Mutations in a nanobody against a Bacillaceae response regulator

The nanobody covered a mostly helical surface of its target, a response regulator transcription factor from Bacillaceae. The patch mixed leucine and methionine side chains with polar and charged ones, and extended into the neighbouring loops. All structures and effects described here were computed, and none was confirmed by experiment.

Target sequence: MIAEESAMLNTTECLIVHMIANELPNKVIAAELNYSQRMVEYHINKISRKLNVHTRVGIIVKAYENNILHKKNATL

Starting nanobody, numbered sequentially along the chain: EVQLVESGGGLVQAGGSLRLFCAASGFTFSDYSIAWLRQAPGKRREWVALISDGGVPLYADSVKDRFTISRDNAKNTVSLQMNSLKPEDTAIYFCARLTRRGFDLWGQGTQVTVSS

Here is the predicted structure of the unmutated complex.
């Protein structure tokens, strides 16, 4: 269910979205995934196309809308 | 003192199950995404699963549908239920905290060995 609603992002793409949401810059994402910065840029461009957005902020907004990311719930 | 401690590793037959636990002290898990990573001998450390601060789980393709990550914020723990274990799952398993600096806090690791 959630994977289908996440607009067909693959596992690596979803992980990068989570890293962006945690404010990792591209060079830190690259280091943690053992990628070049060019490879991280490639994935971010692919994510942007899949989500039909143009910026990191756009990625995050769409990720919340598509349930790739969830807000931490307030205690009730 | 700030630390993570993994536990629950061991020796198990292929097809078996194990449950790993990660306990935090000195900080609150609920503020962070927490991941499990693993490292087999002679190989690079690889990401296995992540659970976001909002509770969204994410799995590497190699473990999807076999492993389940969960968090218990009240107990300040994260667990990894590992089912249908395969020899290629043999590794040291680490839990790690994710911050803007990357995976910046690690436990000592717990060994999982899956015999064929």
């Amino acid at each position: 269910m959630i994977a289908e609603e996440s607009a067909m992002l693959n596992t690596t793409e979803c992980l990068i979205v989570h890293m962006i949401a945690n404010e990792l810059p591209n060079k830190v994402i690259a280091a943690e995934l053992n990628y070049s910065q060019r490879m991280v840029e490639y994935h971010i461009n692919k994510i942007s196309r899949k989500l039909n957005v143009h910026t990191r902020v756009g990625i995050i907004v769409k990720a919340y809308e598509n349930n790739i990311l969830h807000k931490k719930n307030a205690t009730l | 003192e700030v630390q993570l401690v993994e536990s629950g590793g061991g020796l198990v037959q292929a097809g078996g199950s194990l449950r790993l636990f990660c306990a935090a002290s000195g900080f609150t898990f609920s503020d962070y995404s927490i991941a499990w990573l693993r490292q087999a001998p002679g190989k690079r450390r690889e990401w296995v699963a992540l659970i976001s601060d909002g509770g969204v789980p994410l799995y590497a393709d190699s473990v999807k549908d076999r492993f389940t990550i969960s968090r218990d914020n009240a107990k300040n723990t994260v667990s990894l239920q590992m089912n249908s274990l395969k020899p290629e799952d043999t590794a040291i398993y680490f839990c790690a905290r994710l911050t803007r600096r990357g995976f910046d806090l690690w436990g000592q690791g717990t060994q999982v060995t899956v015999s064929s």

At the start, the binder's framework residues Trp47 and Asp61 met target Thr11, with Trp47 also against Leu15. In CDR1, Asp31 formed a salt bridge with target Lys72, and Ser33 hydrogen-bonded to Asn22. Leu50, Val56 and Leu58 of CDR2 together covered target Cys14, Leu15, His18 and His70. In CDR3, Leu98 lay against target Asn22 and Leu24, Arg100 against Glu23, and Phe103 against Met19 and Glu32.

Step 1 changed binder aspartate 53 to tryptophan, and predicted binding was weaker. The CDR2 aspartate had only grazed target Lys72, whereas the indole lay against Ala21, Asn22 and Lys72, and binder Val56 gained contact with target Leu69. The extra packing may not have made up for losing a negative charge near the lysine. The starting sequence remained the working design.

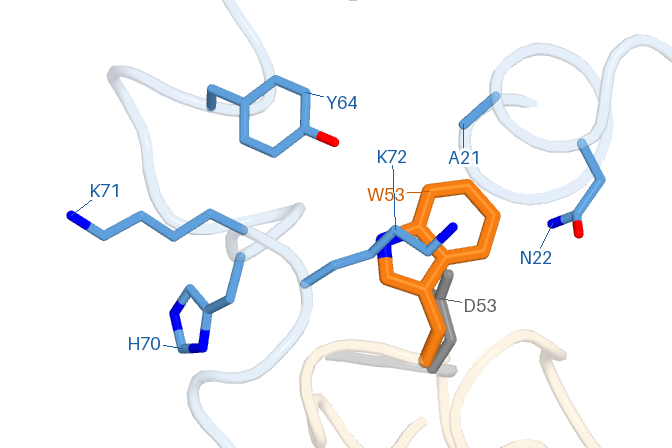
Aspartate 53 (gray) to tryptophan (orange), with target residues in blue, including Ala21, Asn22 and Lys72. Dashes in these pictures mark polar contacts in a single prediction; the text counts only contacts that most of the models share.

Step 2, serine 33 to tyrosine in CDR1, was predicted to stabilize the complex. The serine's hydrogen bond to target Asn22 gave way to one with His18, and the ring packed against both residues. Binder Asp53 also settled against target Lys72. Tyrosine probably suited this polar patch by offering a flat surface and a hydroxyl together. The mutation was carried forward.

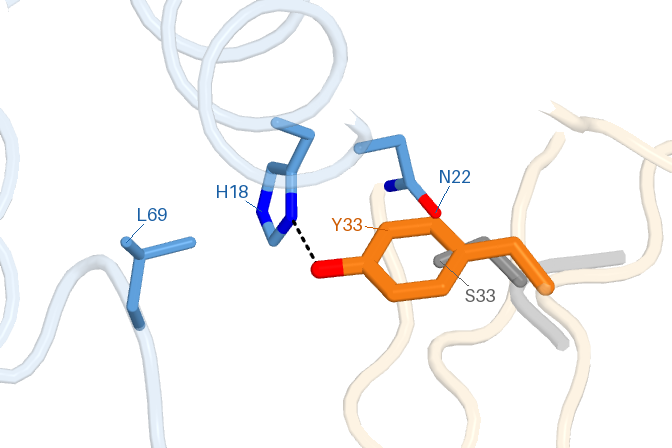
Serine 33 to tyrosine, beside target His18, Asn22 and Leu69.

In step 3, mutating arginine 100 to methionine weakened predicted binding. Both versions of this CDR3 residue rested against target Glu23. Methionine kept a long, flexible chain but carried no charge, which suggested that attraction to the glutamate mattered. Arginine stayed.

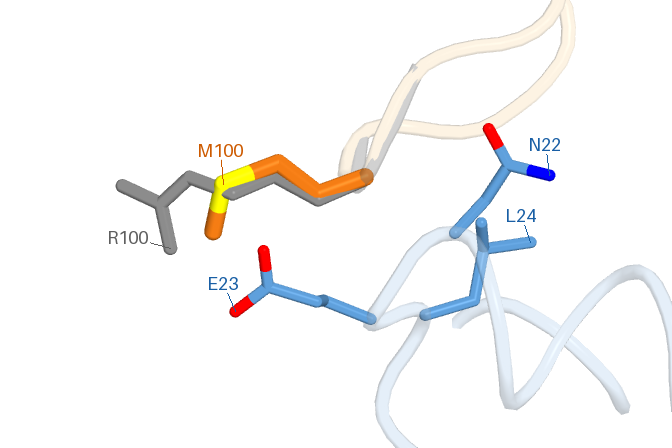
Arginine 100 to methionine, near target Asn22, Glu23 and Leu24.

Step 4 took glycine 102 to glutamate and was predicted to destabilize the complex severely. The CDR3 glycine had lightly touched target Leu24, Val28 and Glu32. The variant could not be placed reliably on the target, so its contacts were unknown. Crowding was a plausible cause, perhaps worsened by repulsion from Glu32, and the mutation was dropped.

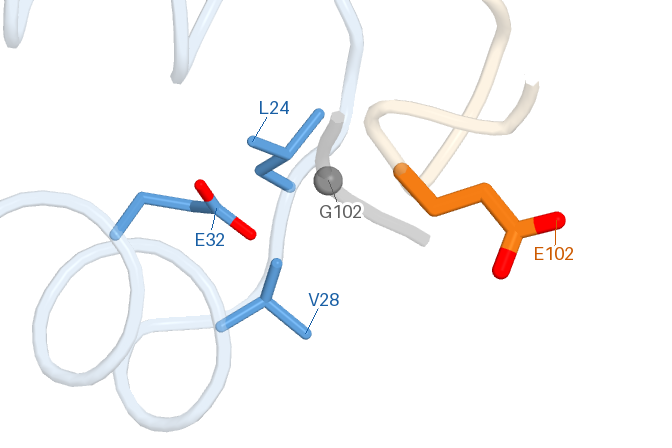
Glycine 102 to glutamate, with target Leu24, Val28 and Glu32.

Step 5 changed arginine 100 to phenylalanine, giving weaker predicted binding. The ring lay against target Glu23 as the arginine had, but a neutral aromatic group was presumably a poorer partner for an acidic side chain. The working design was unchanged.

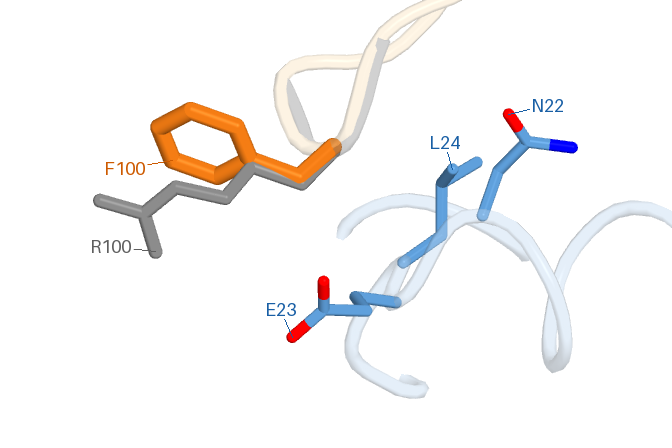
Arginine 100 to phenylalanine, near target Asn22, Glu23 and Leu24.

With valine 56 to histidine in step 6, predicted binding became stronger. This CDR2 position contacted target His70 both before and after, so no new partner explained the gain. A flat, polar imidazole may have matched the target's histidine better than a branched aliphatic group did. His56 joined Tyr33 in the working design.

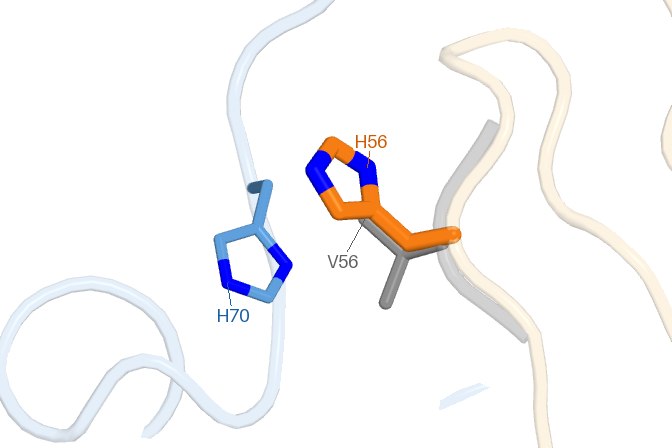
Valine 56 to histidine, next to target His70.

Step 7, phenylalanine 103 to serine in CDR3, was predicted to destabilize the complex. The backbone hydrogen bond to target Glu32 survived and the serine added a hydrogen bond of its own, but the ring's packing against Met19 and Glu32 disappeared. Covering the hydrophobic methionine seemed to be worth more than the new polar contact, and phenylalanine was retained.

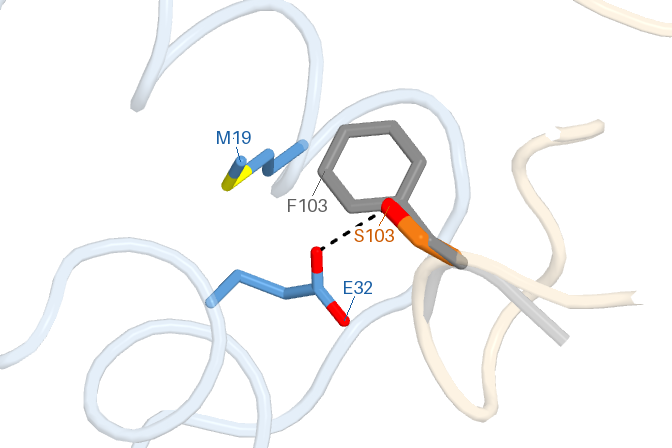
Phenylalanine 103 to serine, with target Met19 and Glu32.

Step 8 mutated arginine 100 to glutamate, and predicted binding was weaker. Contact with target Glu23 persisted, but it now brought two acidic residues together. The result fitted a preference for positive charge at this position, and the mutation was set aside.

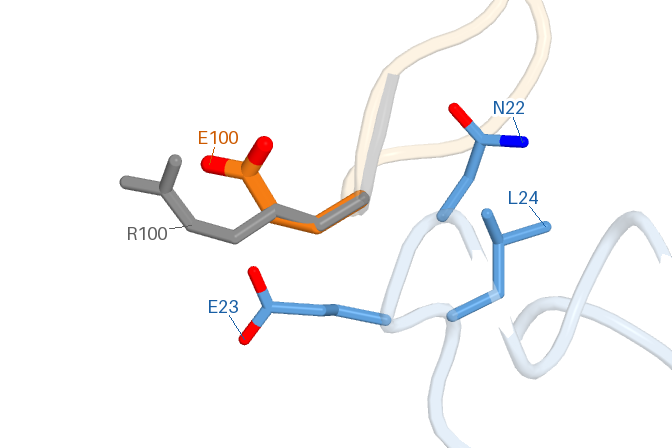
Arginine 100 to glutamate, near target Asn22, Glu23 and Leu24.

Step 9 combined leucine 50 to phenylalanine with aspartate 53 to glutamate, both in CDR2, and the pair was predicted to destabilize the complex. In the working design Leu50 only brushed target Leu15, while the phenylalanine packed against Leu15 and His18. Either acid at position 53 contacted target Lys72. These contacts did not explain the loss, and neither mutation could be blamed alone. Both were discarded.

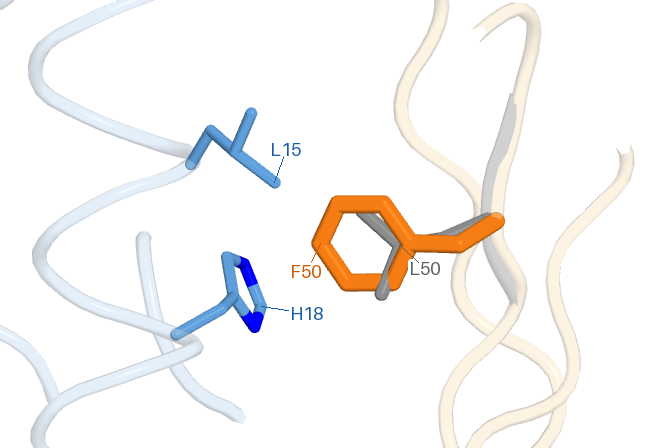
Leucine 50 to phenylalanine, beside target Leu15 and His18.

In step 10, tyrosine 59 to glutamine left predicted binding about the same. Either residue at this CDR2 position made only glancing contact with target Thr11, although neighbouring binder Leu58 gained packing on that threonine. Position 59 appeared to lie at the margin of the interface. The working design kept its tyrosine.

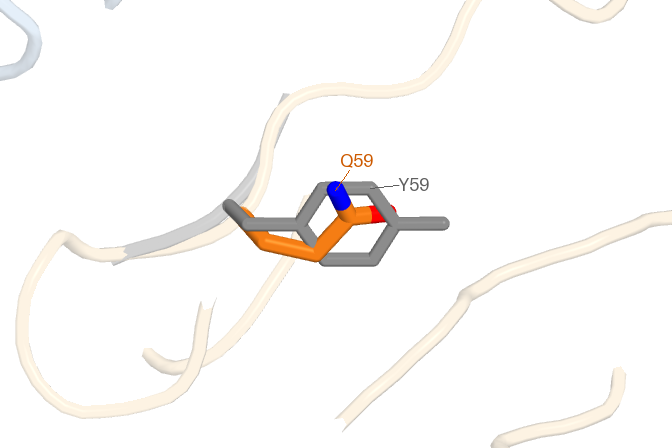
Tyrosine 59 to glutamine, with no target residue near enough to be drawn.

Step 11 paired arginine 100 to methionine with phenylalanine 103 to histidine, and predicted binding was far weaker. The original CDR3 residues had covered target Glu23, Met19 and Glu32, whereas the variant had no dependable bound arrangement. Methionine alone had cost less in step 3, so a more polar ring beside Met19 may have added to the loss, though the histidine was never tested separately. Neither was kept.

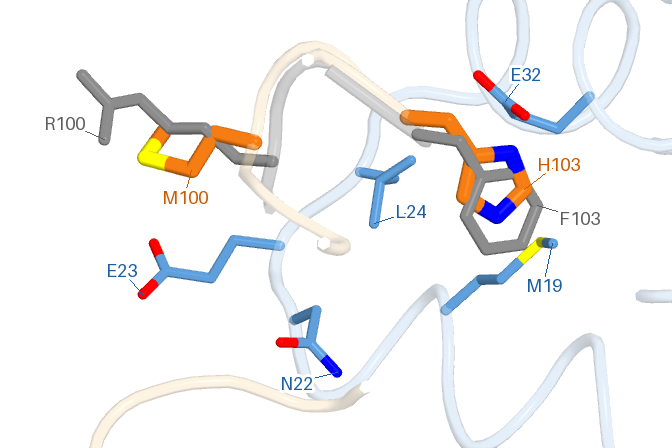
Arginine 100 to methionine and phenylalanine 103 to histidine, with target residues including Met19, Glu23 and Glu32.

Step 12, glycine 102 to lysine, was predicted to destabilize the complex greatly. The lysine skimmed target Leu24 and Val28 and no longer touched Glu32, while binder Phe103 lost its backbone hydrogen bond to that glutamate. Since both charges had now fared badly here, limited room or a need for glycine's backbone flexibility seemed likelier than charge alone. Glycine remained.

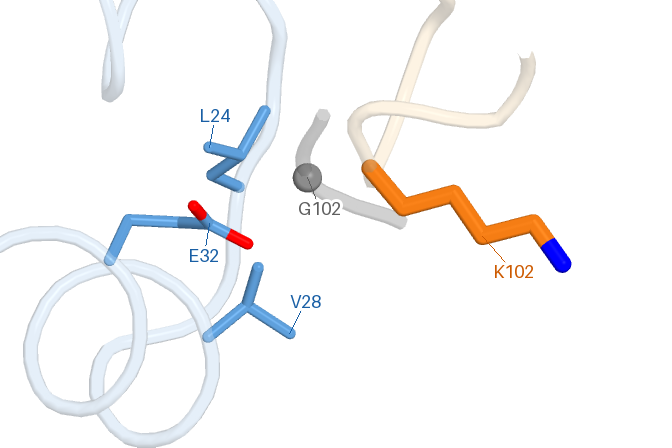
Glycine 102 to lysine, with target Leu24, Val28 and Glu32.

Step 13 tried arginine 100 to phenylalanine with His56 now present, and predicted binding again weakened. As in step 5, the ring maintained contact with target Glu23 without offering it a complementary charge. Arginine was kept.

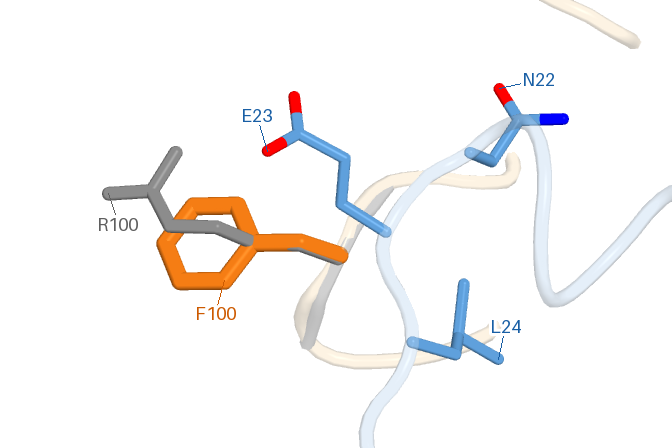
Arginine 100 to phenylalanine, alongside target Asn22, Glu23 and Leu24.

Changing tyrosine 33 to tryptophan in step 14 made predicted binding much weaker. The indole still lay against target His18 and Asn22, and binder Leu58 gained contact with His18, but the hydrogen bond to that histidine was gone. The tyrosine's advantage therefore probably depended on its hydroxyl or on the fit of its smaller ring, and it stayed in the working design.

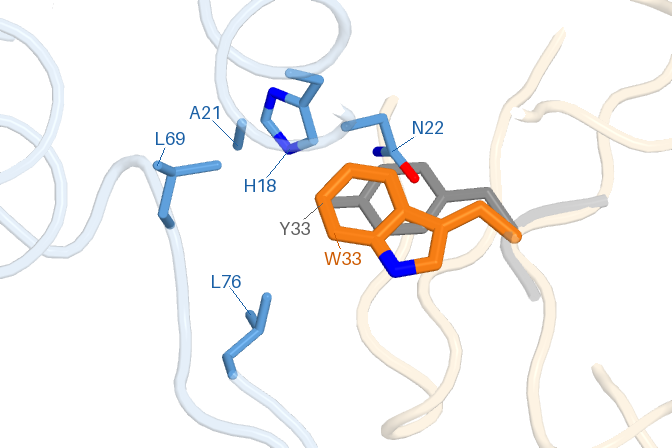
Tyrosine 33 to tryptophan, among target residues including His18, Ala21 and Asn22.

Step 15 introduced glycine 102 to methionine and phenylalanine 103 to tyrosine, which together were predicted to destabilize the complex sharply. No trustworthy placement emerged, leaving the fate of the contacts with target Met19 and Glu32 unknown. The earlier results made the loss of glycine a likely cause, but the added hydroxyl at position 103 could also have contributed. Both were dropped.

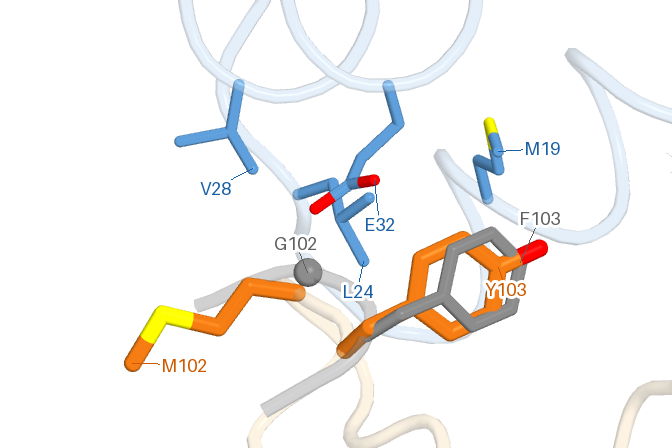
Glycine 102 to methionine and phenylalanine 103 to tyrosine, laid onto the earlier design's pose beside target Met19, Leu24, Val28 and Glu32.

In step 16, threonine 99 to methionine gave weaker predicted binding. Both residues made only marginal contact with target Asn22 and Leu24, so the interface offered no clear explanation. The short, branched threonine may have helped shape CDR3, and it was retained.

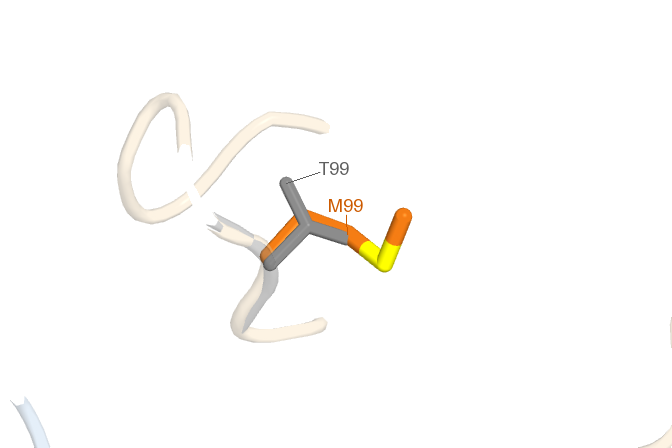
Threonine 99 to methionine, with no target residue close enough to be shown.

Step 17 changed phenylalanine 29 to valine and histidine 56 to valine, and the combination was predicted to destabilize the complex. Position 29 in CDR1 had no lasting target contact in either form, and position 56 still met target His70. Elsewhere, binder Phe103 lost its packing against target Met19. Undoing step 6 plausibly accounted for some of the loss, although a smaller residue at 29 might also have shifted the loops. Neither mutation was adopted.

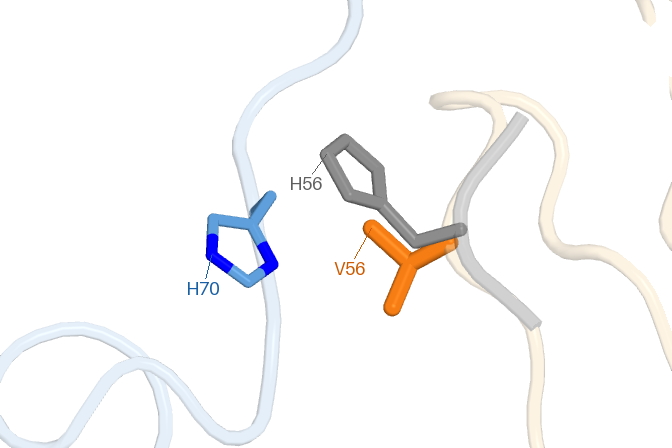
Histidine 56 to valine, next to target His70.

Step 18 combined leucine 98 to valine with aspartate 104 to glutamate, both in CDR3, and predicted binding was stronger. The shorter valine kept contact with target Asn22 but gave up Leu24, while neither acid at position 104 engaged the target steadily. The contacts did not account for the gain. A better-seated loop was one possibility, but neither mutation could be credited separately. Both were carried forward.

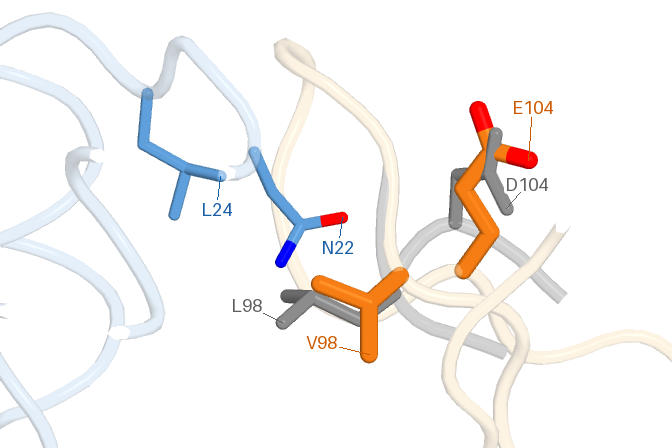
Leucine 98 to valine and aspartate 104 to glutamate, with target Asn22 and Leu24.

The design from step 18 was the best overall. It carried serine 33 to tyrosine, valine 56 to histidine, leucine 98 to valine and aspartate 104 to glutamate. Its predicted binding was far stronger than that of the starting nanobody, and its interface was modelled with confidence. That interface also included a backbone hydrogen bond between binder Ser30 and target Lys72, and packing of framework Arg44 against target Asn34.

Final sequence: EVQLVESGGGLVQAGGSLRLFCAASGFTFSDYYIAWLRQAPGKRREWVALISDGGHPLYADSVKDRFTISRDNAKNTVSLQMNSLKPEDTAIYFCARVTRRGFELWGQGTQVTVSS

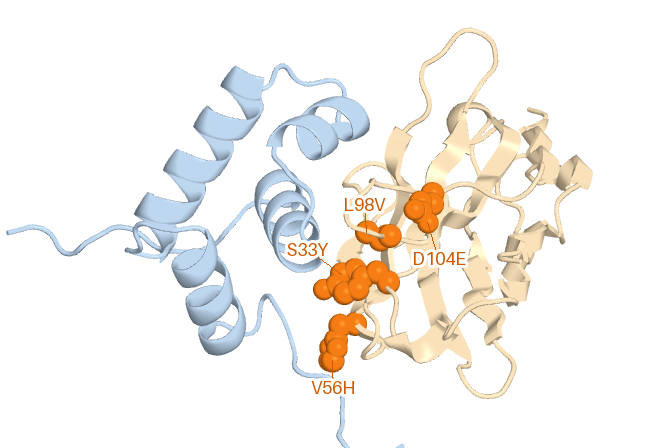
The whole final complex, with the target in pale blue, the binder in pale orange and the side chains that differ from the start as orange spheres.

Against this target, the predictions favored a tyrosine at binder position 33, able to cover target His18 and Asn22 while hydrogen-bonding to the histidine. They preferred histidine over valine at 56, opposite target His70. In CDR3 they favored a positively charged arginine at 100 beside target Glu23, glycine at 102, and a hydrophobic phenylalanine at 103 over target Met19, with its backbone bond to Glu32 intact. Val98 and Glu104 were favored as a pair. Binder Trp47, Leu58 and Asp61 around target Thr11, Cys14 and Leu15, and the salt bridge from binder Asp31 to target Lys72, were present in both the starting and final designs but were never tested by mutation.

The predictions argued most strongly against adding a side chain at 102 or enlarging 33 to tryptophan. They also disfavored neutral or acidic replacements at 100, serine at 103 and methionine at 99. Extra aromatic bulk in CDR2, whether tryptophan at 53 or phenylalanine at 50 alongside glutamate at 53, widened the contact while weakening predicted binding, so touching more of this surface was not in itself an advantage.